The target is the ferric uptake regulation protein.

Target sequence: MINFIEILKEHKIAPSLQRIKILEYLHNYKTHPTADMIYKALIDEIPTLSKTTVYNTLKTFVEKGILAELSLFENEVRYEYNTEPHIHFKCVNCGKIFDISASYECLKNKDVDGHKVLEHHINLKGICKNCRKKER

Starting binder: MTFKELLEKLKKYSKKRSAEDLIEMLELIFDSFKDLFEIIKNVKDLKEAEKLLKKQYKFVKSFLDDEQIINFLEYFYKEFKKAIKKYYKNQ

The two are predicted to dock like this:
């Protein structure tokens, strides 16, 4: 069992069973969910869960560095468990988000032109290979 | 199970694990049921409150794999359920 209590403590977040469950969900499911998707997935299991608790928990997780917030899309925010840097590709036809393995070397600089770099984000939009096949 | 029996089971837990681990686990359990009670205050139907209590018990239990802590949770759940019934009688 992954020790989610220790992960929360390492990031200076007080553990709670709801926080543990939300983190577990994001660790186990790489679907880039929205806050609403997380709420809907967990509400039947966690009777005390509110949408406000989910939003505040996700905000805290991003602020403390556990999660990355993905603002790839107009008014839709997605979340993922903090992993190695990679590229996200959104298909504008089907709406799916794909993880693209790519070299990170040129974007690992912590200092650019005298600026301290805290985060790197690379996001692509296009038509995914499945949607391209359907477009003959 | 009596309170004395519960205390003996919790002593077995502390022999296997640190007192800090025990305290941390109990705090997680108590906070979860405190959250539930805040919701129950706004629930007028005892049957609905009992459904929520049972769901919360199952949720909390799903995090536990230690027999002594599970025994504590079951004892606490039964006593908390009695307290909830008294709360509704006094409304």
């Amino acid at each position: 069992m992954i020790n989610f209590i220790e992960i929360l403590k390492e990031h200076k977040i007080a553990p709670s069973l709801q926080r543990i469950k939300i983190l577990e969900y994001l660790h186990n499911y790489k679907t880039h969910p929205t806050a609403d998707m997380i709420y809907k997935a967990l509400i039947d299991e966690i009777p005390t869960l509110s949408k406000t608790t989910v939003y505040n928990t996700l905000k805290t997780f991003v602020e403390k560095g556990i999660l990355a917030e993905l603002s790839l899309f107009e008014n839709e925010v997605r979340y993922e468990y903090n992993t190695e840097p990679h590229i996200h590709f959104k298909c504008v036809n089907c709406g799916k988000i794909f993880d693209i393995s790519a070299s990170y070397e040129c974007l690992k600089n912590k200092d650019v032109d005298g600026h301290k770099v805290l985060e790197h984000h690379i996001n692509l939009k296009g038509i995914c290979k499945n949607c391209r096949k359907k477009e003959r | 199970m009596t309170f004395k029996e519960l205390l003996e089971k919790l002593k077995k837990y502390s022999k296997k694990r640190s007192a800090e681990d025990l305290i941390e686990m109990l705090e997680l359990i108590f906070d979860s049921f405190k959250d539930l009670f805040e919701i129950i205050k706004n629930v007028k139907d005892l049957k609905e409150a009992e459904k929520l209590l049972k769901k919360q018990y199952k949720f909390v239990k799903s995090f536990l794999d230690d027999e002594q802590i599970i025994n504590f949770l079951e004892y606490f759940y039964k006593e908390f359920k009695k307290a909830i019934k008294k709360y509704y009688k006094n409304q």

Every structure and binding outcome here is a computed prediction, and none has been measured.

Would A19K + S32D + E50L help or hurt the interaction with the target? Hurt, and badly, by prediction. The candidate cannot be reliably placed on the target. Of the three binder residues, only Ser32 in helix 2 starts near it, grazing its Leu17. A charge beside that hydrophobic side chain may be costly, but the mutations are not tested separately. The starting design remains the current lead.

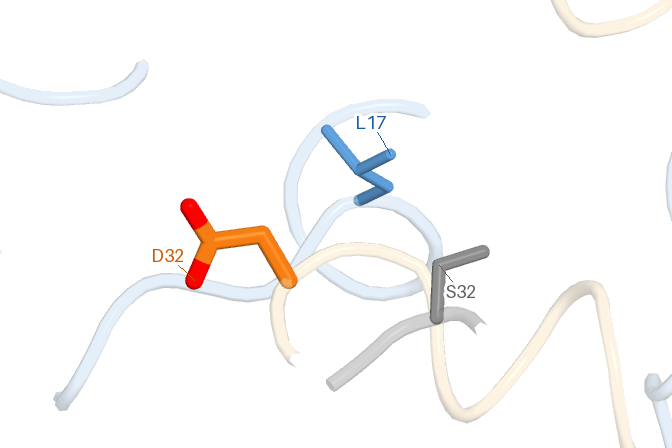
S32D near target Leu17, overlaid on the earlier pose, with the old side chain gray, the new one orange and target residues blue. In every panel, a dashed line is a polar contact in that particular model; the text goes by what most predictions agree on, which may be fewer bonds.

Is predicted binding enhanced by E24K + K55R + F63K? No, it is greatly diminished, and no dependable pose emerges. The binder's Glu24, in helix 2, forms a salt bridge with target Lys9, which a lysine would probably repel. In helix 3, Lys55 rests against target Pro47, while Phe63 covers target Leu17, Ile20 and Lys21, a largely nonpolar patch that seems ill suited to a charge.

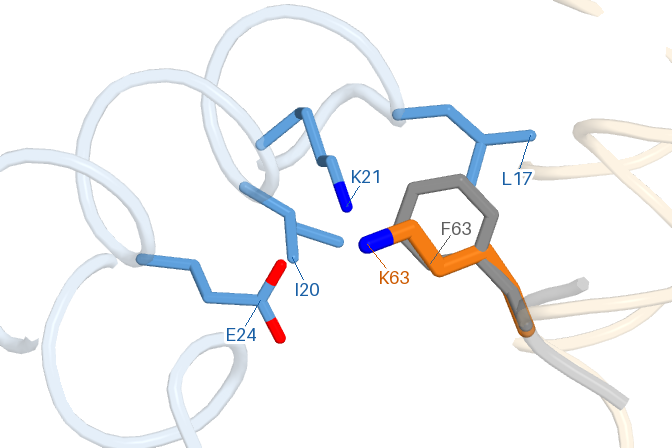
F63K, overlaid on the earlier pose, with target Leu17, Ile20, Lys21 and Glu24.

Is L28F + L52D + V60L + F63E predicted to bind the target more strongly? No, it appears to bind far more weakly, with its position left uncertain. The binder's Leu28 (helix 2), Val60 (helix 3) and Phe63 all meet target Leu17. Enlarging the first two and charging the third plausibly spoils that fit. L52D adds another charge at the edge of target Pro47.

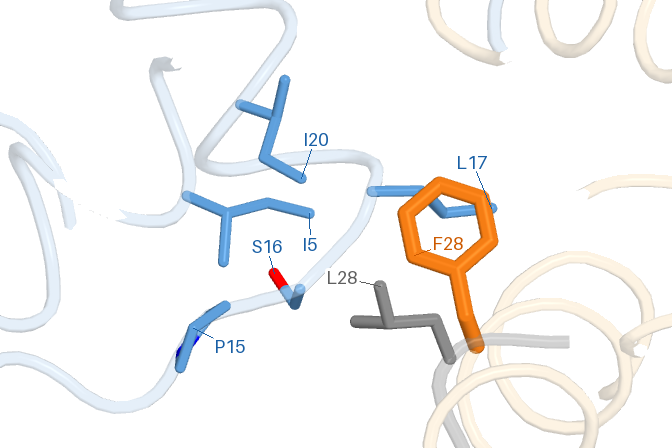
L28F, overlaid on the earlier pose, with target Ile5, Pro15, Ser16, Leu17 and Ile20.

Briefly: I39Y + Q56L + F63Y and predicted binding? Severely impairs it. The binder loses a trustworthy pose after changes to Ile39, which lies against target Thr48, to Gln56, against target Pro47, and to Phe63. Tyrosine keeps the ring of Phe63 but adds a hydroxyl that may be awkward to bury, though any of the three could be responsible.

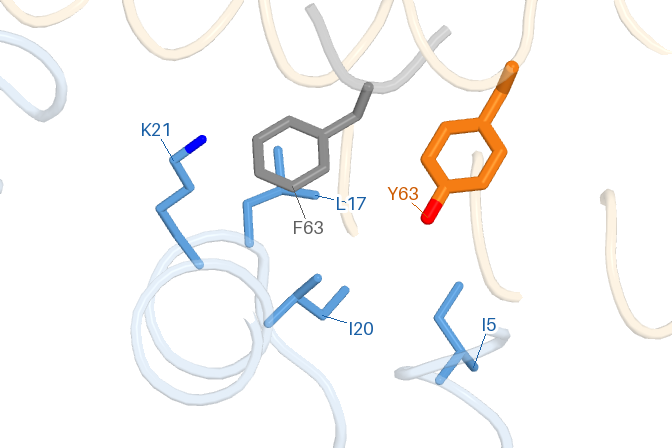
F63Y, overlaid on the earlier pose, with target Ile5, Leu17, Ile20 and Lys21.

Would F72L + K86E help or hurt the modelled interaction? Neither, really. Both positions lie in the binder's helix 4 and make no lasting contact with the target before or after, which probably explains why a smaller side chain and a reversed charge are tolerated. The starting design stays.

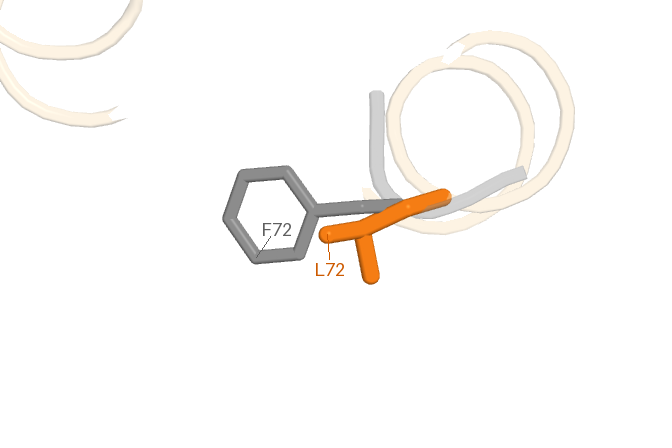
F72L, with no target residue close enough to draw.

Is predicted binding enhanced by S18A + D35E + D65K? Yes, enhanced. In the binder's helix 2, Asp35 only leans on target Thr48. Glu35 keeps that contact and adds a hydrogen bond to target Gln18, presumably because its extra carbon brings the carboxylate within reach. In the binder's loops, Lys65 just brushes target Met1 and Ala18 makes no lasting contact. Glu35 is a plausible but unproven source of the gain, and the trio becomes the current lead.

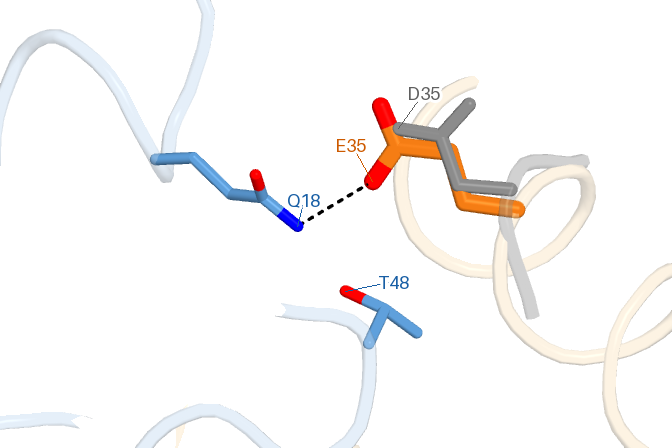
D35E with target Gln18 and Thr48.

Is E8D + I39K + I70K + F72L predicted to bind more strongly? Yes, it appears to. The binder's Lys39, in helix 2, touches target Thr48 as isoleucine did, and its amine can also donate a hydrogen bond to the backbone of target Pro47. The other three sites stay off the interface. Contacts shift elsewhere too: binder Leu28 trades target Ser16 for Ile5, and binder Val60 leaves target Leu17. No single mutation can claim the credit, and all four join the current lead.

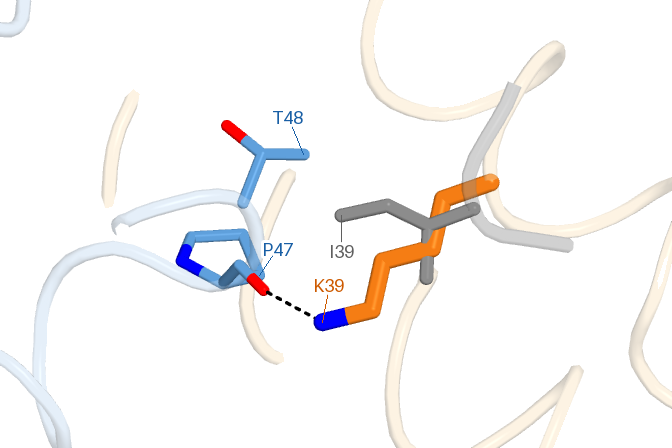
I39K with target Pro47 and Thr48.

Briefly: S32D + F33Y + E50L and predicted binding? Sharply impairs it. The binder's Ser32 now sits against target Leu17, and Asp32 does too, while binder positions 33 and 50 stay clear of the target. Pressing a carboxylate against leucine is a likely penalty, although E50L accompanies S32D here just as it did before.

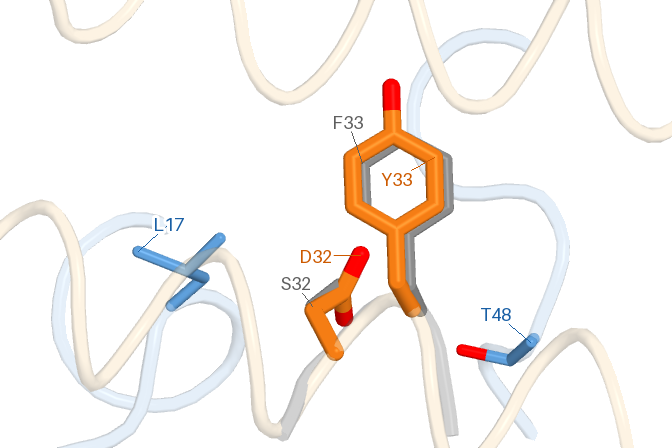
S32D + F33Y with target Leu17 and Thr48.

Would A19K + L22N help or hurt the modelled interaction? Help. Neither binder position, one in a loop and one in helix 2, holds a contact with the target before or after, so the effect seems indirect. Binder Glu35 hydrogen-bonds to target Gln18 and binder Val60 returns to target Leu17, while a few contacts with target Leu17 and Pro47 lapse. This becomes the current lead, suggesting that A19K alone did not sink the first candidate.

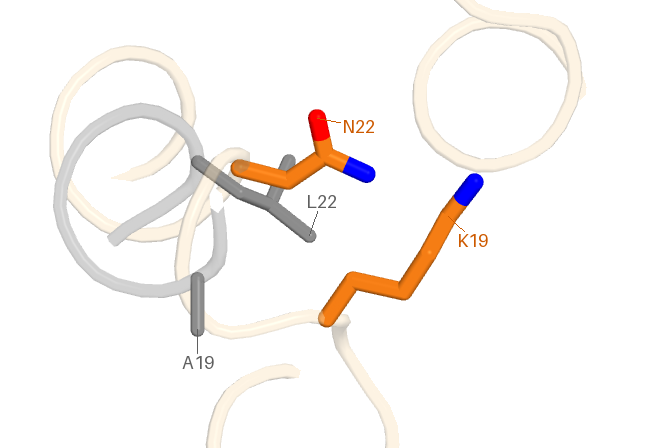
A19K + L22N, with the old binder overlaid on the new pose and no target residue close enough to draw.

Is predicted binding enhanced by E24V + E35H + L52F + Q56F? No, it is greatly diminished. The binder's Val24 cannot form the salt bridge with target Lys9, and His35 still touches target Thr48 but lacks glutamate's hydrogen bonds to it and to Gln18. In helix 3, Phe52 meets target Pro47 and Thr48, and Phe56 meets Thr48. The added rings apparently cannot make up for the lost polar pairings.

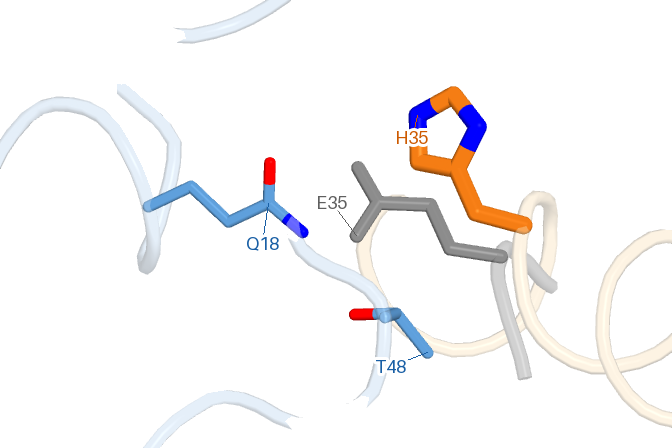
E35H with target Gln18 and Thr48.

Is E24D + F59L + F63Y + K65R predicted to bind more strongly? No, it appears to bind much more weakly. The binder's Asp24 keeps the salt bridge, and Tyr63 keeps its neighbours while adding a hydrogen bond to the target's Glu24. Binder Arg65 only skims target Asn3 and Ile5. In helix 3, the smaller Leu59 holds target Leu17 and Lys21 but misses Ile46, which Phe59 reaches. That gap may matter, but the contacts do not fully explain so large a drop.

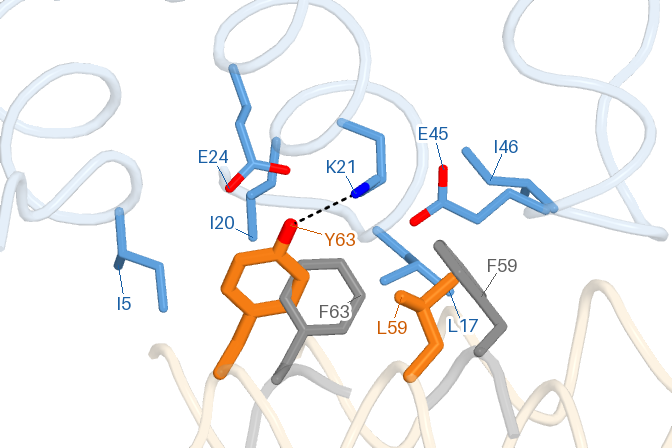
F63Y + F59L with target residues including Leu17, Ile20, Lys21, Glu24 and Ile46.

Briefly: M25L + L28R and predicted binding? Impairs it. The binder's Leu28 lies among target Ile5, Pro15 and Leu17. Arg28 retains the last two, while binder Leu25 moves against Ile5. Farther along helix 2, Glu35 loses its hydrogen bond to target Gln18, and both it and Leu36 lose their packing against target Thr48. A long, charged side chain in a nonpolar spot may be shifting the helix.

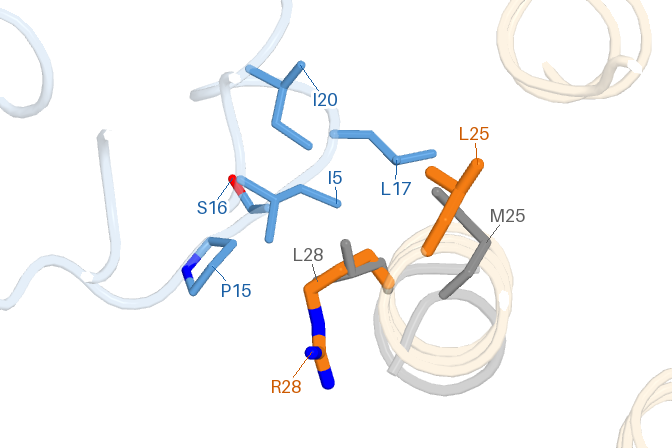
L28R + M25L with target Ile5, Pro15, Ser16, Leu17 and Ile20.

Would E24Q + F63I help or hurt the modelled interaction? Hurt. The binder's Gln24 still hydrogen-bonds to target Lys9 but offers no opposite charge. Ile63 reaches only target Leu17, giving up Ile20 and Lys21, so hydrophobicity alone seems not to replace the broad phenyl ring. Either loss could account for the result.

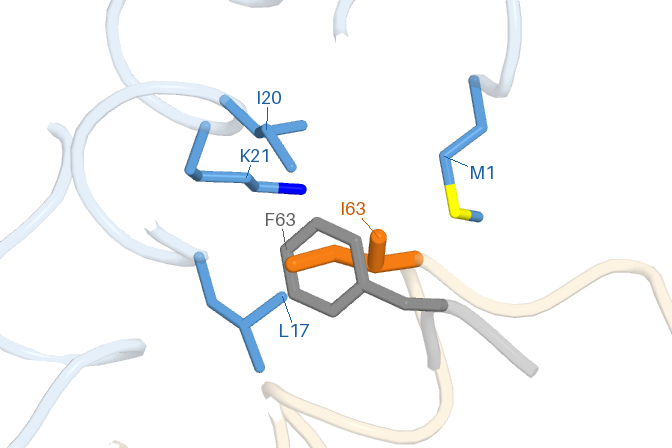
F63I with target Met1, Leu17, Ile20 and Lys21.

Is predicted binding enhanced by L28F + L36F + K39E? No, it is heavily diminished, and the binder finds no convincing placement. All three changes fall in its helix 2. Rings may crowd the spaces that Leu28 fills beside target Leu17 and Leu36 fills beside target Thr48, and Glu39 cannot donate lysine's hydrogen bond to the backbone of target Pro47.

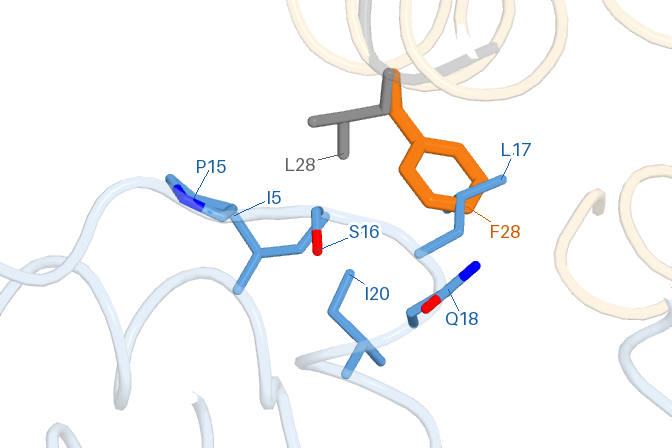
L28F, overlaid on the earlier pose, with target residues including Ile5, Pro15 and Leu17.

Is E35Y + S62R predicted to bind more strongly? No, it appears to bind far more weakly. Where the binder's Ser62, in helix 3, only grazes target Glu45, Arg62 forms a salt bridge. Binder Tyr35, however, hardly reaches target Thr48 and loses the hydrogen bonds to it and to Gln18. Together with the histidine result, this suggests that glutamate's bonds outweigh the new charge pair.

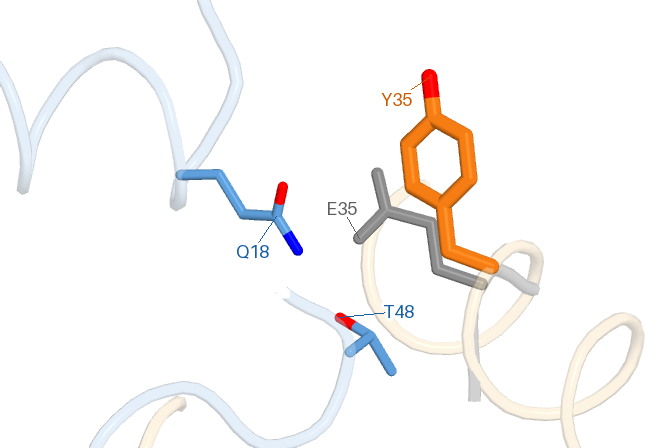
E35Y with target Gln18 and Thr48.

Briefly: L28K + S62A + F63H and predicted binding? Greatly impairs it, leaving the pose in doubt. S62A only trims a marginal neighbour of target Glu45. The likelier trouble is that the binder's Leu28 and Phe63, which both cover target Leu17, give way to a charged chain and a smaller, polar ring.

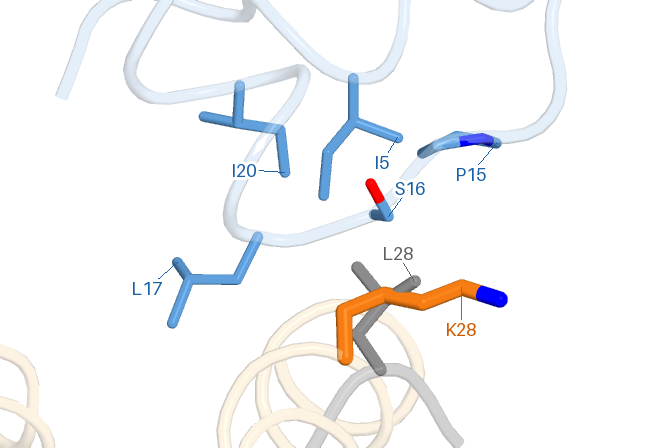
L28K with target Ile5, Pro15, Ser16, Leu17 and Ile20.

Would K39I + A49G help or hurt the modelled interaction? Neither, really. Restoring the binder's Ile39 removes the hydrogen bond to the backbone of target Pro47 but keeps the contact with Thr48, and binder position 49 in helix 3 remains off the interface. That bond therefore looks dispensable, so I39K may not explain the earlier gain. The current lead keeps Lys39 and Ala49.

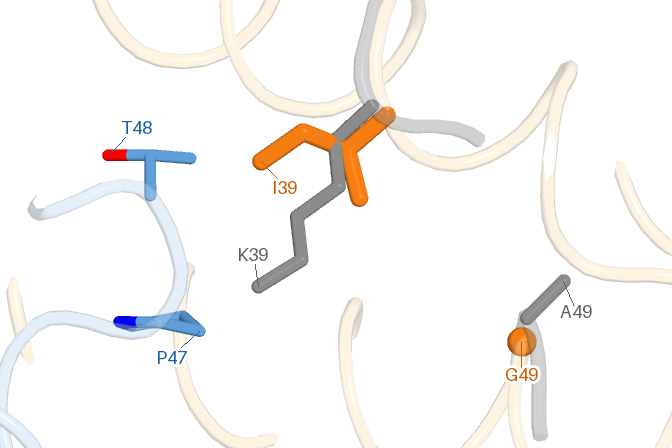
K39I + A49G with target Pro47 and Thr48.

Is predicted binding enhanced by L28D + L52D + K55F + F63N? No, it is drastically diminished, with no reliable docked position. The binder's Asp28 and Asn63 are short and polar where large nonpolar side chains had covered target Leu17, probably leaving that patch poorly matched. Its Asp52 and Phe55 also alter the surface facing target Pro47, so the blame cannot be apportioned.

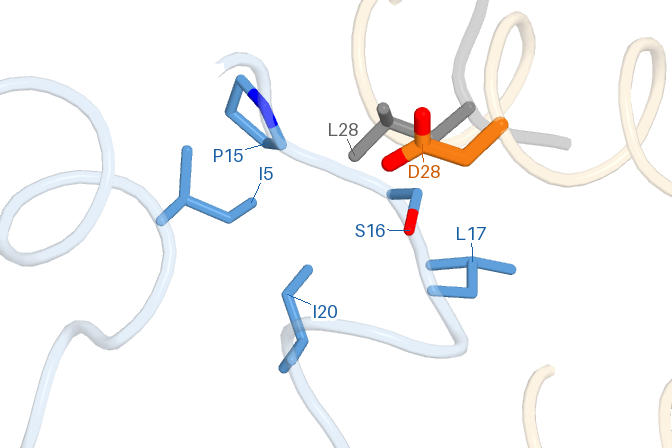
L28D, overlaid on the earlier pose, with target Ile5, Pro15, Ser16, Leu17 and Ile20.

Is L36R + F63H predicted to bind more strongly? No, it appears to bind far more weakly, and its pose is unresolved. Arginine brings length and charge where the binder's Leu36 nestles against target Thr48, while histidine is a more polar cover than binder Phe63 for target Leu17 and Ile20. Two separate contact patches are probably disturbed at once.

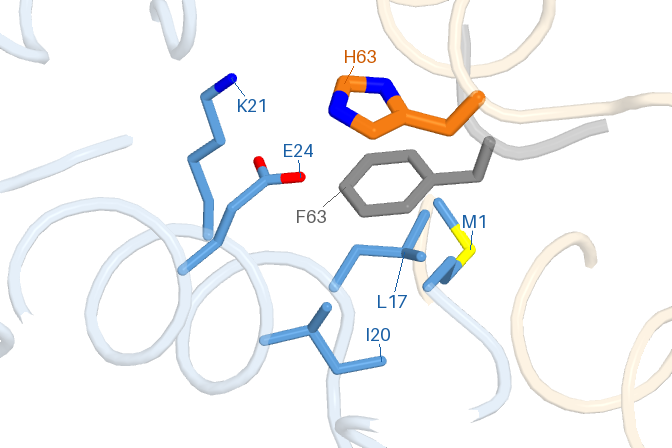
F63H with target Met1, Leu17, Ile20, Lys21 and Glu24.

The best design overall carries E8D + S18A + A19K + L22N + D35E + I39K + D65K + I70K + F72L. It is predicted to bind far better than the starting design, with a confidently modelled interface.

Final binder: MTFKELLDKLKKYSKKRAKEDNIEMLELIFDSFKELFEKIKNVKDLKEAEKLLKKQYKFVKSFLKDEQIKNLLEYFYKEFKKAIKKYYKNQ

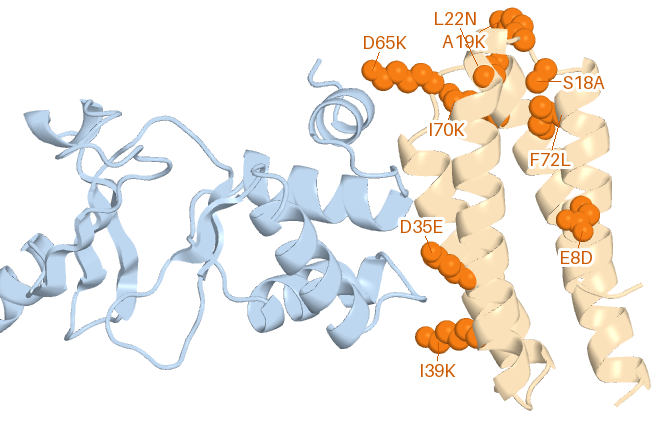
The final complex, with the target pale blue, the binder pale orange and side chains that differ from the start as orange spheres.

The predictions favor a hydrophobic cover for target Leu17 and its neighbours, built from the binder's Leu28, Phe59, Val60 and Phe63. Leucine suits position 28, against target Ile5 and Pro15. Phenylalanine suits 59 and 63, spanning target Ile20, Lys21 and Ile46 between them. Every candidate that replaces Leu28 or Phe63 fares worse, though each also carries other mutations.

Beside this patch, the predictions favor two binder glutamates: Glu24 for a salt bridge with target Lys9, and Glu35 for hydrogen bonds to target Gln18 and Thr48. The target's Pro47 and Thr48 loop is met by binder Leu36, Lys55 and Gln56, with either lysine or isoleucine serving at 39.

The changes to avoid, by the same predictions, are charged or polar groups around target Leu17, including aspartate at binder position 32, bulkier side chains at binder positions 28 and 36, and trading away either glutamate, even when a new contact appears elsewhere.